# A nanobody against a helical face of PatD

A glycine, with no side chain, sits amid the helical surface that this nanobody covers. The target is heterocyst frequency control protein PatD from Oscillatoriales.

Target sequence: MLTKEFHKAIAQFRQSLEKLQKTMVSDQSDVNQMTEAFGEVQTVFESRIMQLCDSDSQLQLQSYITETHKQMRLLGLDLRFLKASRHSATTRERLASMRDRISILIGYSTVVLDKTID

Starting nanobody: EVQLVESGGGLVQPGGSLTLSCAASGFISEYVGIAWYRQAPGKKRELVAGITIEGTTLYMDSVKGRFTISRDNAKNSVYLQMNSLRAEDTAVYYCARGPFVRGRLRPPLKWGQGTLVTVSS

Co-folded model of the target and the binder:
């Protein structure tokens, strides 16, 4: 079962991911806007989600934290490679990879948010 | 909390049919789907079929044309209709929930307990 605090943290994290996703919907997304939105996602993950690791309830969510941390690291790498890319084909491939990872992260958060709060 | 409960397994002869159900399958969205996996003795668990809220379906090649995945939102259930069963379909079948992106299901976070399907003459 999730505490109200954990529910709020995961909902805030999912909201930050949706904000990042919006920076990538339009053609030729602005890398500065994406970097700023990713920074918010990373801050919420580190300050809200990872801070809840010390609570008694985070064991129920160990798989969520593990999979989400993995995708967050890979998303950060995708952004770094995107910023270094100067060729249109490589840029399109990085953007597609980033969109997929953001959708995966939203999916994992959605699965966890389906739980009933007691 | 949402629990995944499989039912409908059993013993069936080759060429026979079974319907598996996954009760209380939970919320399905544009980011989350439901899938059936199976694990035969001594084998790794493999994806069999999946479905999204839009009704997009995915099947492994060996079951295409024989198996049909569907859902019933009123009963909060997902079904796997298995026709023309073969000995190699013998396995424990699991219902699972996870991200379903661009027709690919990522490692699920929630698994059912499984239901055994035995196909033997």

Nothing here is measured: structures and outcomes alike are computed. Numbering is sequential along each chain and follows no antibody scheme. Each trial mutates the incumbent, the best nanobody so far.

## Trial 1: P99A

Pro99 in the binder's CDR3 lies against that glycine, Gly107, and the target's Ile104 and Tyr108. With P99A, the nanobody is a weaker predicted binder than the incumbent. No reliable pose emerges, perhaps because alanine lacks the ring's shape and rigidity.

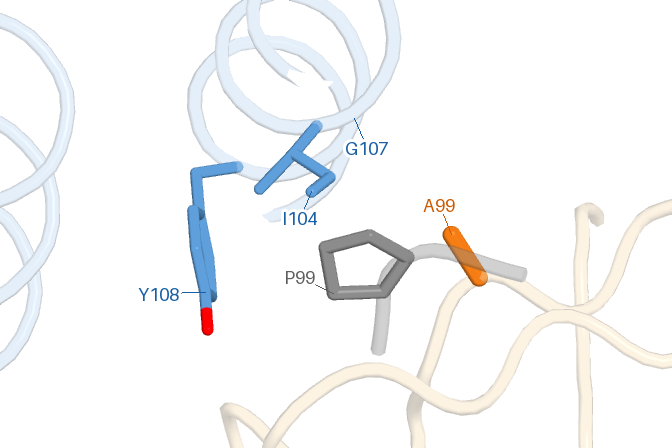
P99A beside target Ile104, Gly107 and Tyr108, with the old side chain gray, the new orange and the target blue. Each close-up shows one of several predicted models, with close polar atoms joined by dashes; the text counts only contacts that most of the models share.

## Trial 2: Y31Q

Tyr31 in CDR1 hydrogen-bonds to target Gln21 and rests on Ser103 and Ile106. With Y31Q, the nanobody is predicted to bind less tightly. Its placement is uncertain; glutamine can hydrogen-bond but probably cannot replace the ring's packing.

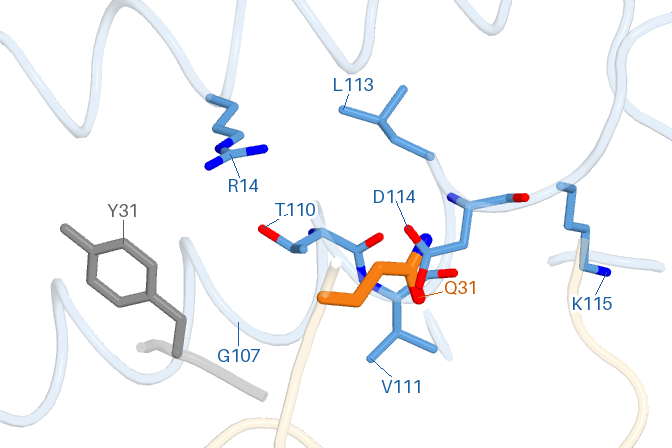
Y31Q with target Arg14, Thr110 and Asp114.

## Trial 3: V32Y

Val32 in CDR1 touches target Gly107, Thr110 and Val111. Relative to the incumbent, V32Y weakens the modelled interaction. The complex is poorly defined, and tyrosine may be too large to sit so near the helix.

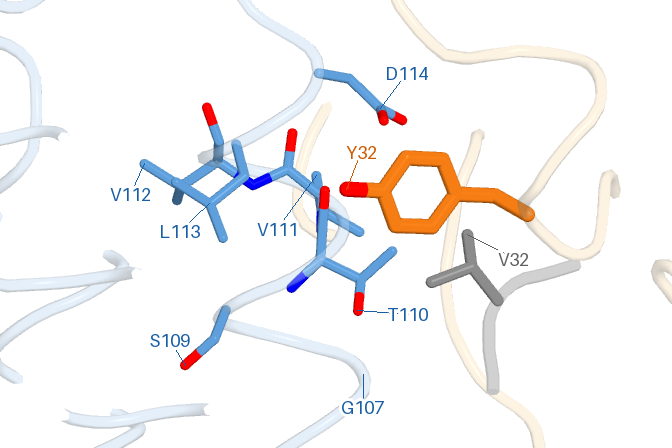
V32Y with target Gly107, Thr110 and Val111.

## Trial 4: R106M

Arg106 in CDR3 leans on target Ile104. The prediction for R106M is a gain in binding, and the mutation is carried forward. Methionine meets target Tyr64, Glu67 and Tyr108, whose two aromatic rings plausibly suit an uncharged side chain.

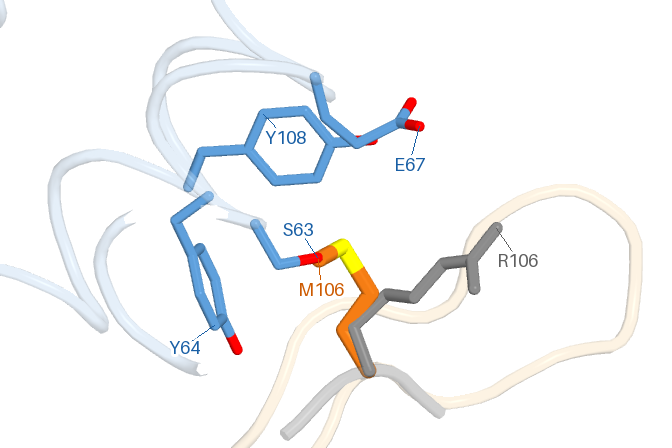
R106M with target Tyr64, Glu67 and Tyr108.

## Trial 5: G98M+P99F

In CDR3, Gly98 grazes target Val111, while Pro99 now contacts target Tyr64, Gly107, Tyr108 and Val111. The computed effect of G98M+P99F on binding is strongly unfavorable. No dependable pose remains. Crowding is a likely cause, though neither mutation is tested alone.

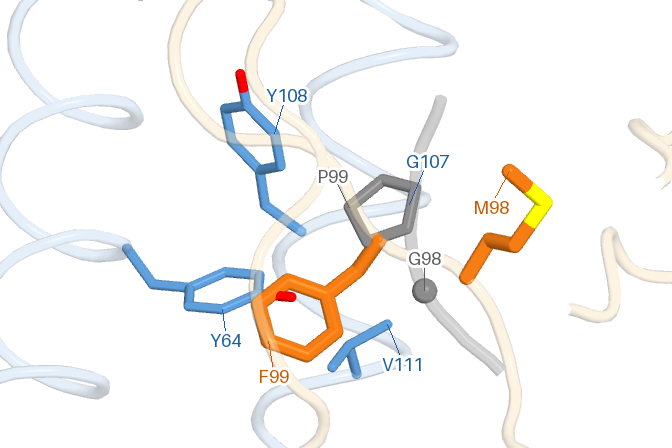
G98M+P99F with target Tyr64, Gly107, Tyr108 and Val111.

## Trial 6: T52S

Thr52 in CDR2 makes no consistent contact with PatD. The T52S variant is a stronger predicted binder and becomes the incumbent. Ser52 also lacks a steady partner. Elsewhere, binder Arg102 adds packing against target Asp100, and binder Leu109 loses target Val111. These contacts do not clearly explain the gain.

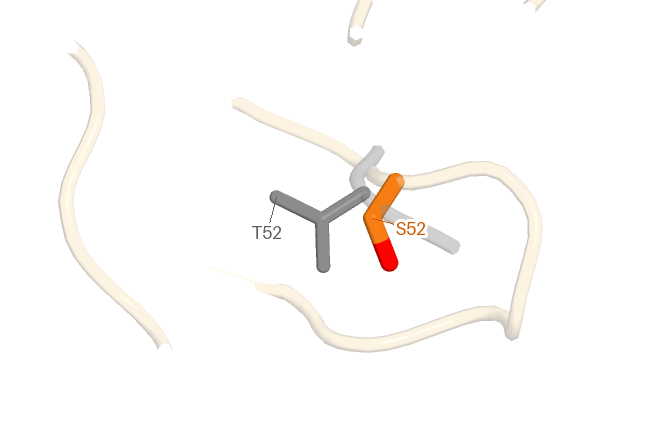
T52S, with no target residue near enough to draw.

## Trial 7: R102H+P107K

In CDR3, Arg102 forms a salt bridge with target Asp100, while Pro107 touches target Glu67 and makes a backbone hydrogen bond to Tyr108. With R102H+P107K, the nanobody is expected to bind far less tightly. It cannot be placed reliably; a lost charge pair, an altered loop shape or both could be responsible.

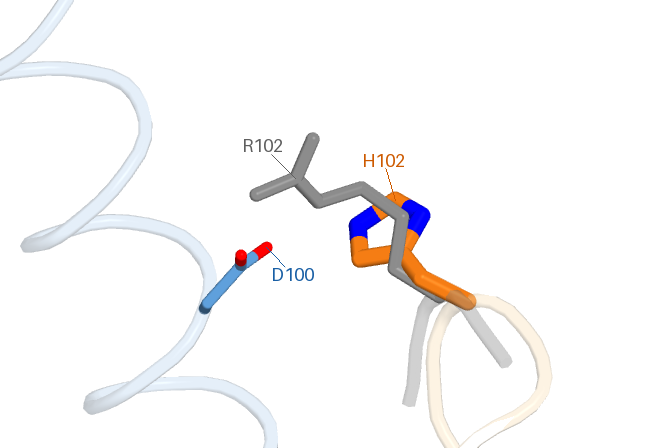
R102H, one mutation of the pair, with target Asp100.

## Trial 8: L105F+M106Y

In CDR3, Leu105 has no regular target partner, and Met106 now rests on target Ile104 and Tyr108. L105F+M106Y makes the modelled interaction far stronger, and both mutations are kept. Phe105 finds no steady contact either, while Tyr106 lies against Ile104. Binder Arg97 gains packing on target Val111, and binder Leu109 and Lys110 reach target Gln60. The rings may help seat the whole loop, but neither can be credited separately.

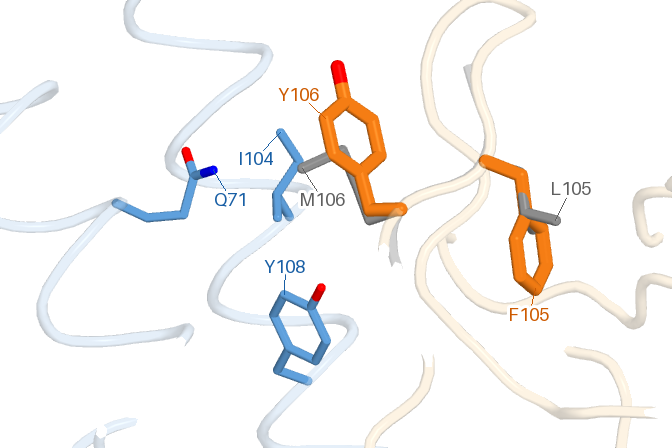
L105F+M106Y with target Gln71, Ile104 and Tyr108.

## Trial 9: P107G

Pro107 in CDR3 makes a backbone hydrogen bond to target Tyr108. The prediction for P107G is a large loss of binding. The nanobody adopts a different pose, in which its new glycine only brushes target Ile104. Proline's rigidity probably holds the backbone in position for that bond.

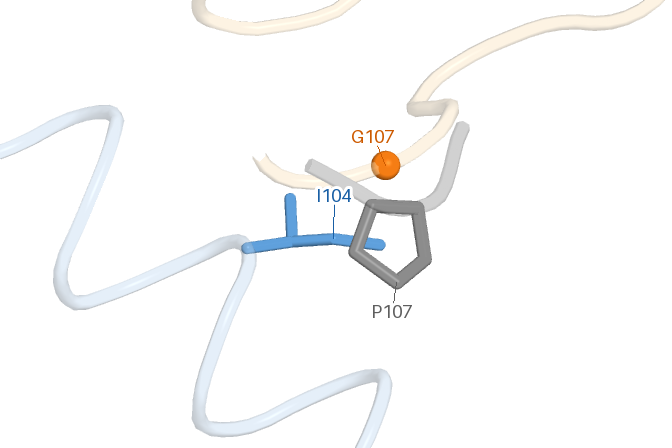
P107G with target Ile104.

## Trial 10: L109H

Leu109 in CDR3 nestles among target Gln60, Ser63, Tyr64 and Tyr108, with a backbone hydrogen bond to Ser63. The computed effect of L109H is very unfavorable. The pose becomes uncertain, and a polar imidazole seems a poor substitute for leucine against the two tyrosines.

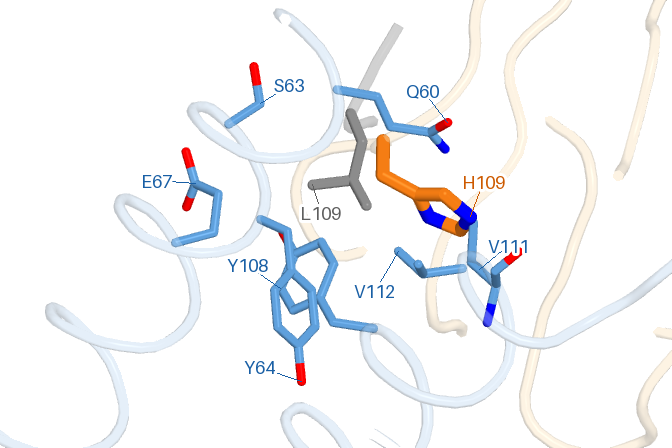
L109H with target Gln60, Ser63, Tyr64 and Tyr108.

## Trial 11: P99L

In this incumbent, Pro99 covers target Ile104, Gly107 and Tyr108. The P99L variant is a much weaker predicted binder. It yields no trustworthy pose, suggesting that a nonpolar side chain is not enough without proline's compact ring.

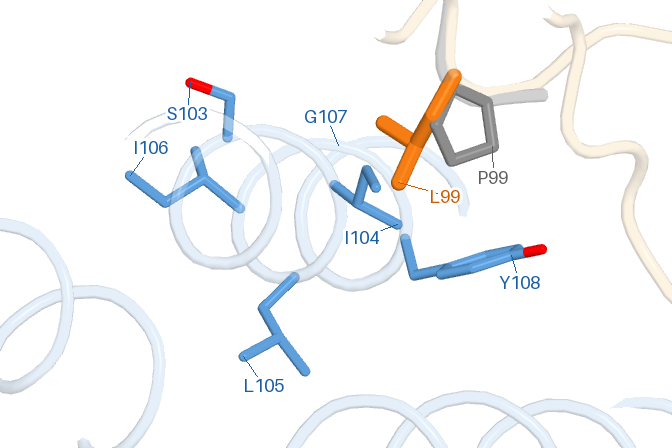
P99L with target Ile104, Gly107 and Tyr108.

## Trial 12: P99G+R102Y

Binder Pro99 occupies that same patch, and Arg102 pairs with target Asp100. With P99G+R102Y, the nanobody is predicted to hold PatD far less tightly. Its position is unresolved. Glycine may loosen the loop and tyrosine removes a positive charge, but their effects cannot be separated.

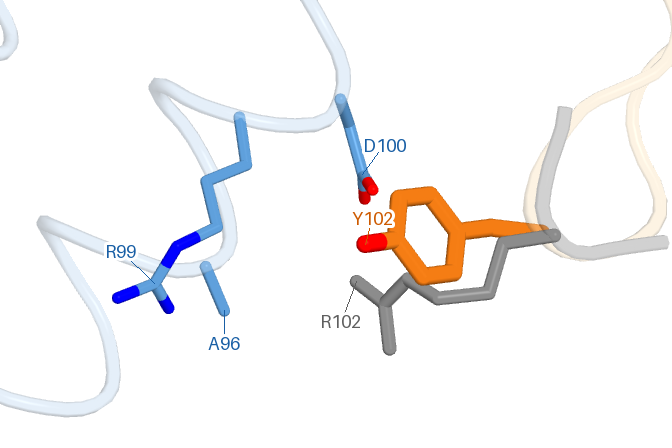
R102Y, one mutation of the pair, with target Ala96, Arg99 and Asp100.

## Trial 13: Y31R+L109N

Binder Tyr31 engages target Gln21, Ser103 and Ile106, while binder Leu109 meets target Gln60, Ser63, Tyr64 and Tyr108. Relative to the incumbent, Y31R+L109N greatly weakens the modelled interaction. No convincing pose results. Both replacements are more polar, and either could spoil the packing.

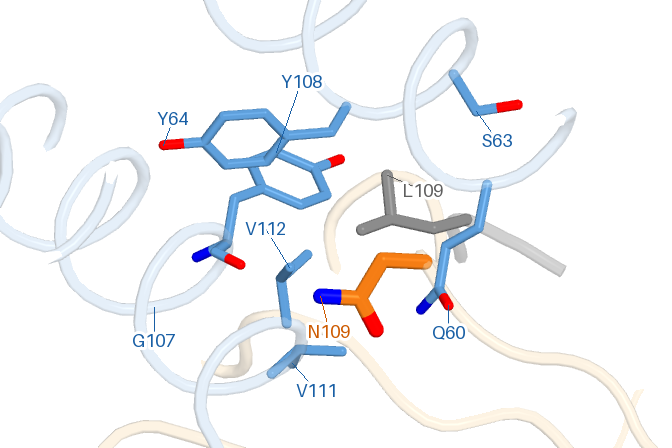
L109N, one mutation of the pair, with target Gln60, Ser63, Tyr64 and Tyr108.

## Trial 14: V32F

Val32 in CDR1 still sits against target Gly107, Thr110 and Val111. For V32F, the prediction is a large loss of binding. Phenylalanine contacts target Gly107, Tyr108 and Val111 in a shifted pose. Binder Tyr31 loses target Gln21 and Ile106, and binder Arg97 no longer packs against Val111. As with tyrosine, the ring is probably too bulky.

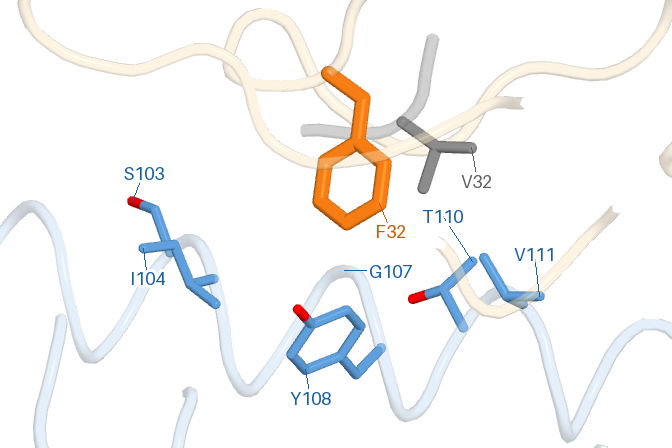
V32F with target Gly107, Tyr108, Thr110 and Val111.

## Trial 15: V101G

Val101 in CDR3 fits against target Asp100, Ser103 and Ile104. The computed effect of V101G is strongly unfavorable. The pose shifts and glycine only skims Ile104, suggesting that valine's branched side chain helps anchor the loop.

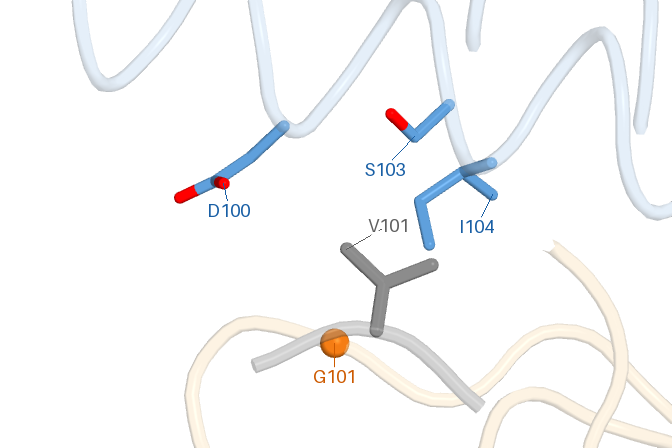
V101G with target Asp100, Ser103 and Ile104.

## Trial 16: R102D

Arg102 in CDR3 both packs against target Asp100 and pairs with its charge. The R102D variant is a weaker predicted binder than the incumbent. Its aspartate lies close to Asp100, where the like charges presumably repel. Binder Lys110 gains target Val111, but binder Arg97 loses its packing there and Leu109 leaves target Gln60.

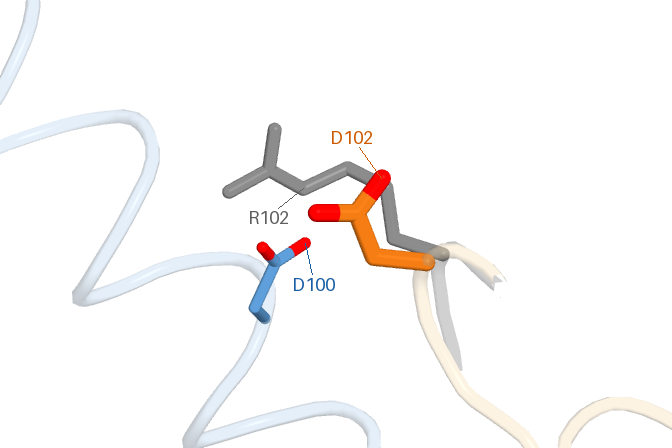
R102D with target Asp100.

## The design with T52S+L105F+R106Y

The best design overall comes from trial 8. It is predicted to bind far better than the start, with a confidently modelled interface.

Final nanobody: EVQLVESGGGLVQPGGSLTLSCAASGFISEYVGIAWYRQAPGKKRELVAGISIEGTTLYMDSVKGRFTISRDNAKNSVYLQMNSLRAEDTAVYYCARGPFVRGRFYPPLKWGQGTLVTVSS

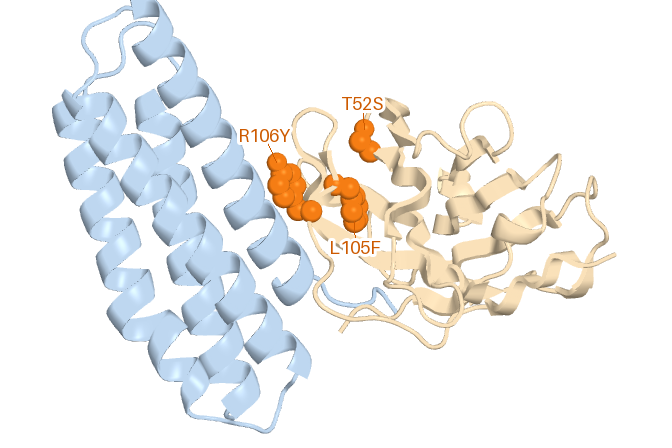
The final complex, with PatD pale blue, the nanobody pale orange and the side chains that differ from the start as orange spheres.

## What PatD wants from a binder

The predictions favor compact nonpolar side chains along the helix bearing target Gly107, supplied by binder Val32, Pro99 and Val101. Around them, they favor tyrosine at binder position 31 to reach target Gln21, arginine at 102 opposite target Asp100, proline at 107 for the backbone bond to target Tyr108, and leucine at 109 against target Tyr64 and Tyr108. They also prefer an uncharged residue at binder position 106, best as tyrosine together with Phe105, and, for unclear reasons, serine at 52.

The predictions argue against aromatic bulk at binder position 32, replacing either Pro99 or Pro107, removing the side chain at 101, a negative charge at 102 and polar residues at 109.